User: The target is a bacterial amidohydrolase-related domain-containing protein, possibly one domain of it: MPYASGRVIHDADAHIMELPGFLADHLEAKYRGRVGDDVLFPRREGFHSHLKDARSGAAFDESQIMLAKNWAALGSSTRHDRPRSIDLLGFASQLMFTTALLNYSSVLEGGPDADLTYAVARAHTRHMVEFCSVDRRLLPTAYVPLVDFERTAKAAREAIELGAKALMIPSRCPDNHSPSHIGFDPLWAIAQEAGLPIVFHVGGGGKLLEDAYFNNGLPPVPDFHGGDDNFKSIDYMAIAYPVMKALTALVVDRVLDRFPRLKFGVIEQGASWVPGWMRNMDSAHNAFYKNEERLQKMSLRPSEFVKRQVRVTPYPHEDAGWIIANAGDEVCLFSSDYPHVEGGRHPIKRFEASMEANNISEQQKQRFYCDNFVDLMGAGLA

The starting design is a 63-residue minibinder: MPFAFLDDSYEYMKEQGYDELIKELFQGEDDSPASIISKLLDPSSPHYKVFQEFREFMRELRK

What is the site like?

Expert: It spans target helices and loops, mixing aromatic residues such as F47, F224 and Y236 with charged ones such as R43, D223 and E342. All structures and outcomes here come from computational prediction, with no binding measured. Each mutant is built on the best design so far, called the template.

User: Is the binder mutant P33→S + L61→M harmful or helpful to the complex?

Expert: It is predicted to be harmful. Binder P33, in helix 3, rests against target H317, whereas serine finds no lasting partner. In helix 4, methionine at 61 meets target G46 instead of R43. Losing the proline ring's packing may matter, but the two effects cannot be separated.

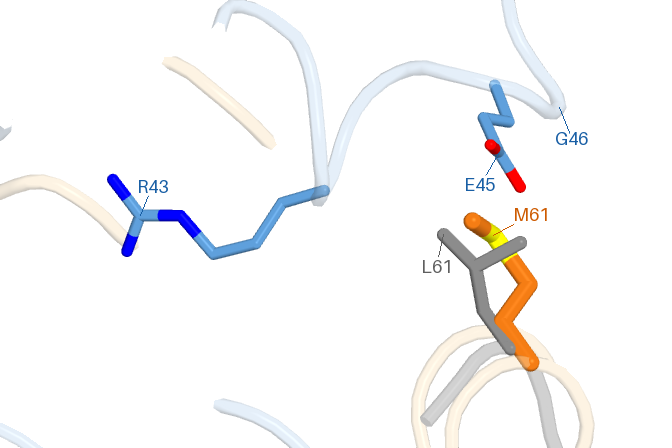
L61→M near target R43, E45 and G46, with the old side chain gray, the new one orange and target residues blue. Throughout, dashed lines are the polar contacts of just the one model drawn; some don't hold up in repeat predictions, and the text doesn't count them.

User: Where does Y12→M + S32→R + R62→V land relative to the template?

Expert: Far below it in the predictions, with no reliable placement on the target. In the template, binder Y12 grazes target F47 and loop residue S32 grazes target R350. Binder R62 forms a salt bridge with target D229 and hydrogen-bonds to the backbone of H225 and G226. Valine's side chain cannot make those bonds, and arginine at 32 may repel R350, but the cause is unresolved.

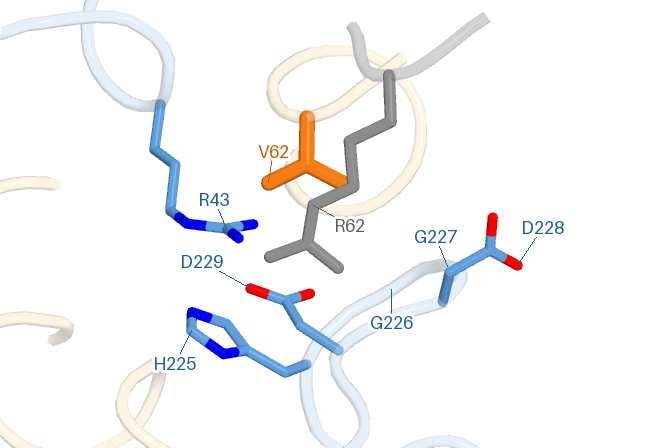
R62→V, overlaid on the template's pose, near target R43, H225, G226 and D229.

User: Is F3→K + A4→N + E11→M expected to bind less well than the template?

Expert: Yes, weaker binding is predicted. Binder F3 lies against target Y236 and E342, while lysine touches D229 instead, and neighboring binder P2 loses target E268 and Y315. Asparagine at 4 adds a hydrogen bond to E342. In helix 1, methionine at 11 still packs among target F47, N70 and W71 but lacks glutamate's hydrogen bonds to H50 and N70. The losses plausibly outweigh the gains.

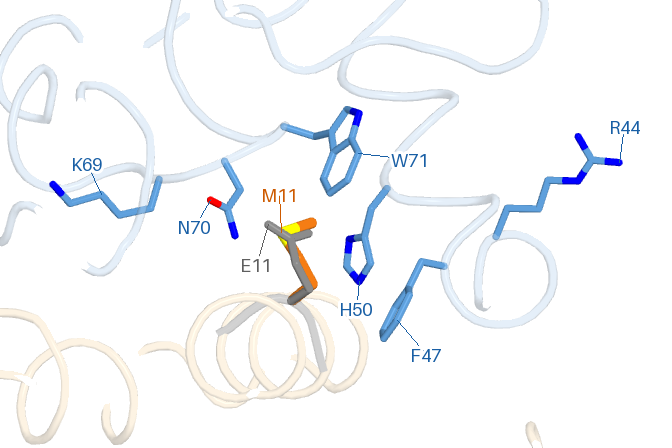
E11→M near target F47, H50, N70 and W71.

User: Does E15→R + R55→Y + F57→Y help or harm the complex?

Expert: The predicted harm is large. Binder E15, in helix 1, touches target F47 and hydrogen-bonds to S49, while the longer, positive arginine only brushes G46 and H50. In helix 4, tyrosine at 55 trades a hydrogen bond to target D223's backbone for packing, and tyrosine at 57 loses most of phenylalanine's contact with target G46 and F47. Binder R59's salt bridge to D223 also disappears, so both helices seem to loosen.

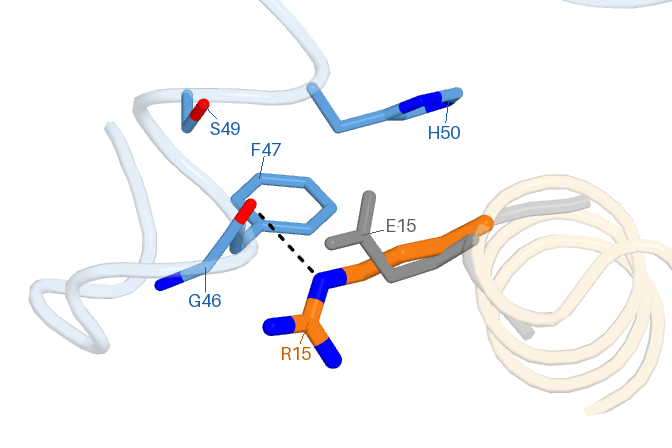
E15→R near target G46, F47, S49 and H50.

User: Where does Q16→M + I22→K + E56→K fall against the template?

Expert: Far below it, with no dependable predicted pose. None of the original residues holds a steady contact with the target, so contacts do not explain this. A charge replacing hydrophobic I22 in helix 2 might disturb the binder's own fold.

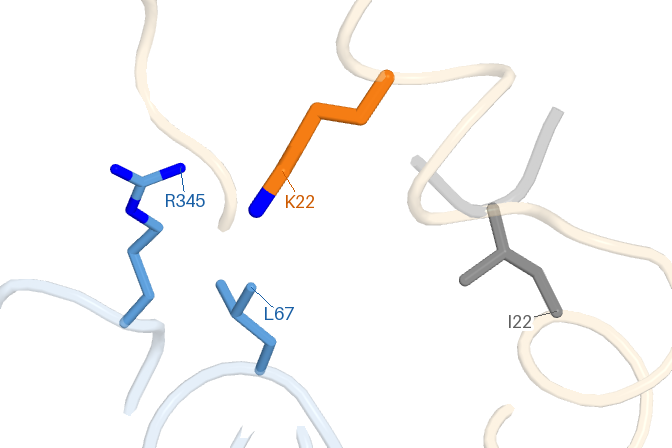
I22→K, overlaid on the template's pose, with target L67 and R345.

User: Is weaker binding predicted for Y10→I + E15→K + L61→F?

Expert: Yes, much weaker binding is expected, and the mutant's position is uncertain. Binder Y10 lies against target K69 and V341 and hydrogen-bonds to K69's backbone, which isoleucine's side chain cannot do. Lysine at 15 reverses the charge beside target S49, and phenylalanine at 61 adds bulk where leucine meets target R43. Any of these could contribute.

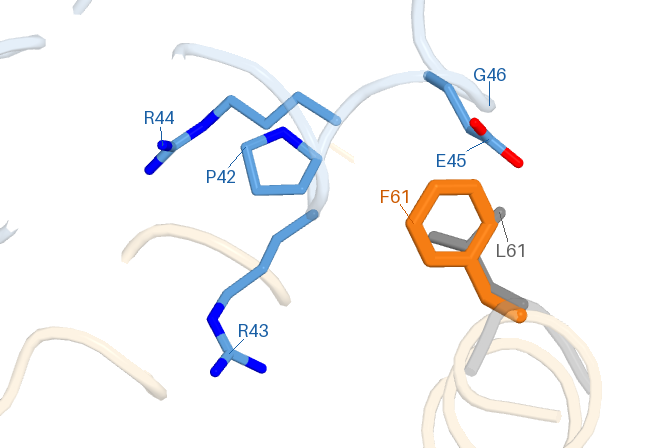
L61→F, overlaid on the template's pose, near target R43, R44 and G46.

User: Is F5→L + E15→P harmful or helpful?

Expert: Very harmful, by prediction, and no trustworthy pose emerges. Leucine removes the aromatic ring that binder F5 sets against target H225. Proline at 15 cannot keep the side-chain bond to target S49 and, lacking a backbone amide hydrogen, may distort helix 1.

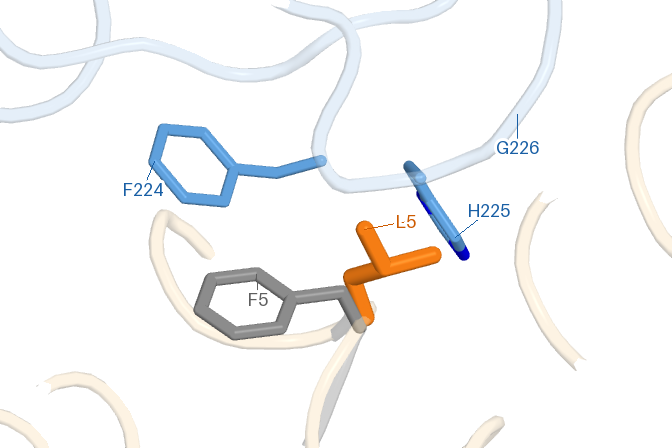
F5→L, overlaid on the template's pose, near target F224, H225 and G226.

User: Where does E15→D + R62→A land?

Expert: On par in the predictions, so the starting design remains the template. Aspartate at 15 keeps both the contact with target F47 and the bond to S49, suggesting that either acid suits this spot. Alanine at 62 gives up arginine's polar bonds and touches only target G227. Those bonds may be dispensable, or offset by relieved repulsion from target R43 and a new salt bridge from binder R55 to target D223.

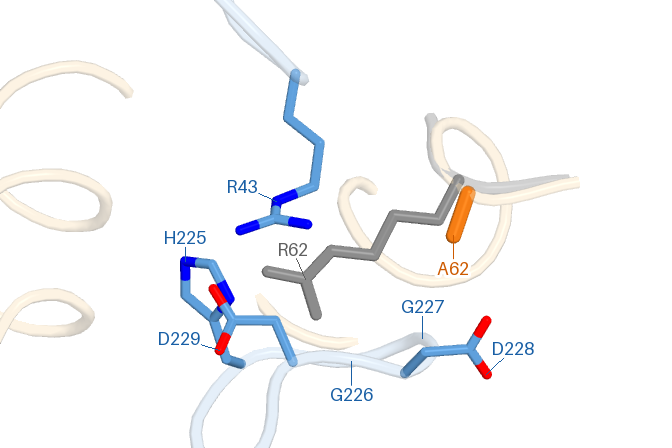
R62→A near target R43, G226, G227 and D229.

User: Is L6→F + D7→N + R55→G expected to bind less well?

Expert: Yes, it is predicted to bind more weakly. Either residue at binder position 6 only skims target V341. Asparagine at 7 keeps the bond to target N70 and replaces a like-charge approach to E342 with a hydrogen bond, but loses aspartate's packing and backbone bond with V341. Glycine at 55 drops the bond to target D223's backbone and may destabilize helix 4. No single mutation can be blamed.

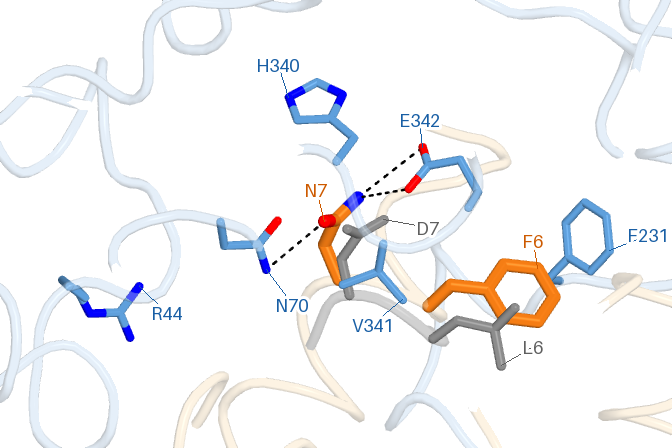
D7→N + L6→F near target N70, V341 and E342.

User: Is A4→G + S9→L + Q16→K harmful or helpful?

Expert: It is predicted to be helpful, and this mutant becomes the template. All three positions lie in helix 1. Glycine at 4 brushes target E342, much as alanine does, while 9 and 16 have no persistent target contact before or after. Elsewhere, binder F3 gains packing with target H317 and a backbone hydrogen bond to E342, and binder R55 bonds to target F224's backbone. Some contacts go, including binder D7's bond to target N70. The helix may settle differently, but the mutated residues' own contacts do not explain the gain.

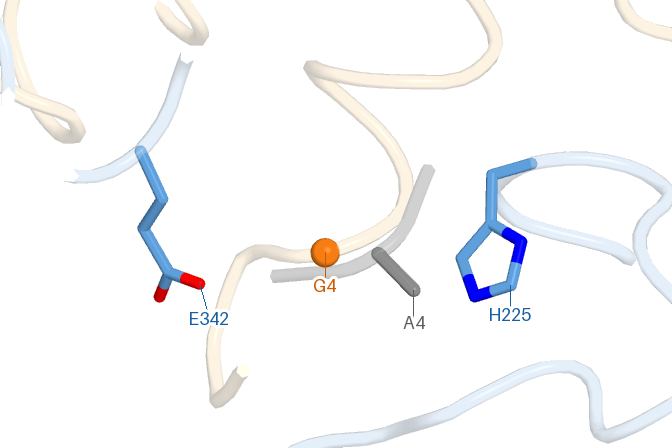
A4→G near target H225 and E342.

User: Where does Q27→H + S32→E land relative to this template?

Expert: Above it in the predictions, so both mutations carry forward. Histidine at 27, in helix 2, preserves glutamine's packing with target L67 and its backbone bond to R345. In the following loop, glutamate at 32 turns serine's faint touch on target R350 into packing and a salt bridge. Binder E29 and D31 also gain bonds to target H346, although binder L41 leaves target F224. An added acid facing this basic patch is the likely benefit.

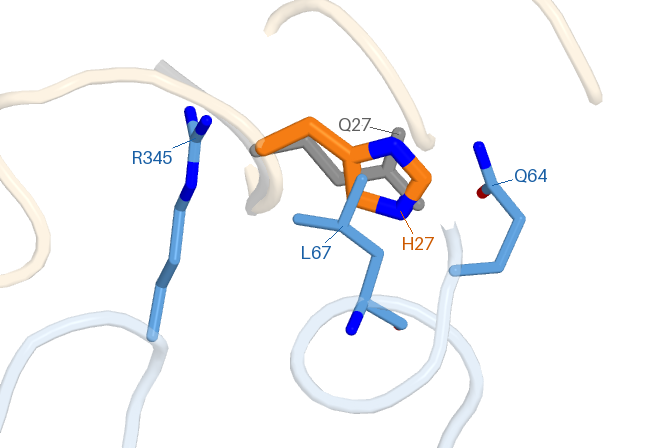
Q27→H near target Q64, L67 and R345.

User: Is E56→K + K63→R predicted to weaken binding?

Expert: No, comparable binding is expected, and the template stays. Binder positions 56, in helix 4, and 63, at the chain's end, make no sustained target contact with either side chain. This tolerance suggests that E56→K is not the main problem in the earlier mutant containing I22→K, though the templates differ.

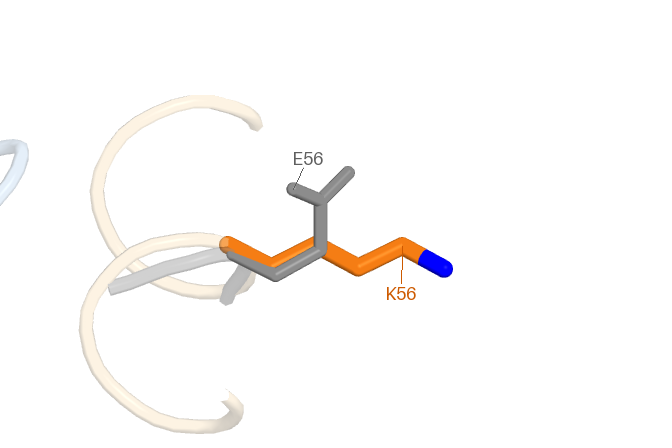
E56→K, with no target residue close enough to draw.

User: Does K14→L + H27→Q + E56→K help or harm?

Expert: Neither; it is predicted to be roughly neutral and is not kept. Binder position 14 only grazes target A72 either way, and 56 still has no steady partner. Glutamine at 27 keeps histidine's contacts and adds a bond to target L67's backbone. That this reversal is tolerated points to S32→E as the source of the earlier gain, although it is never tested alone.

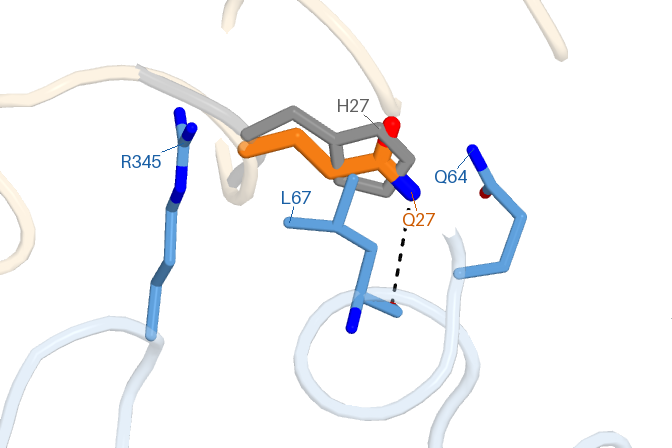
H27→Q near target Q64, L67 and R345.

User: Which design is best overall?

Expert: The one carrying A4→G + S9→L + Q16→K + Q27→H + S32→E, which is predicted to be far better than the start and has a confidently modeled interface: MPFGFLDDLYEYMKEKGYDELIKELFHGEDDEPASIISKLLDPSSPHYKVFQEFREFMRELRK

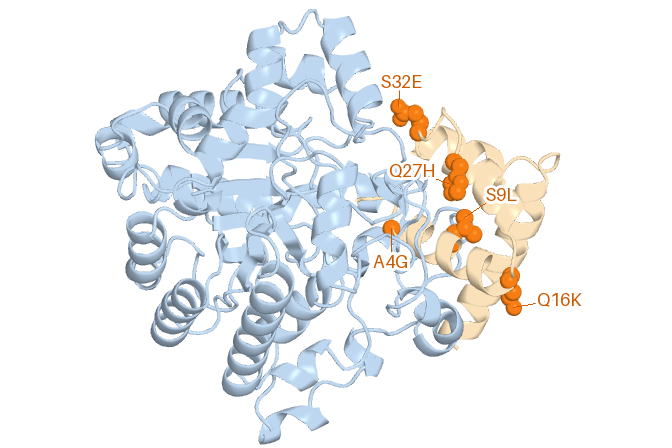
The final complex, with the target pale blue, the binder pale orange and side chains that differ from the start as orange spheres.

User: What does this target want from a binder?

Expert: The predictions favor nonpolar residues at binder positions 1 to 3, against target Y236, Y315 and H317. In helix 1, they favor aromatics at 5 and 10, meeting target H225 and K69, and acids at 7, 8 and 11, reaching target V341's backbone, R43 and the H50–N70 pair, respectively. Acids at binder 29, 31 and 32 complement target R345, K349 and R350. In helix 4, phenylalanines at 51 and 57 cover target F224 and F47, while arginines at 55 and 59 engage target D223. Binder 27 accepts glutamine or histidine, and 56 and 63 appear tolerant.

The predictions disfavor mutants that put a base or proline at binder 15, arginine at 32 or lysine at 22, or that replace binder F3, Y10, E11, P33 or R55. Because these mutations all come in combinations, each warning is an inference.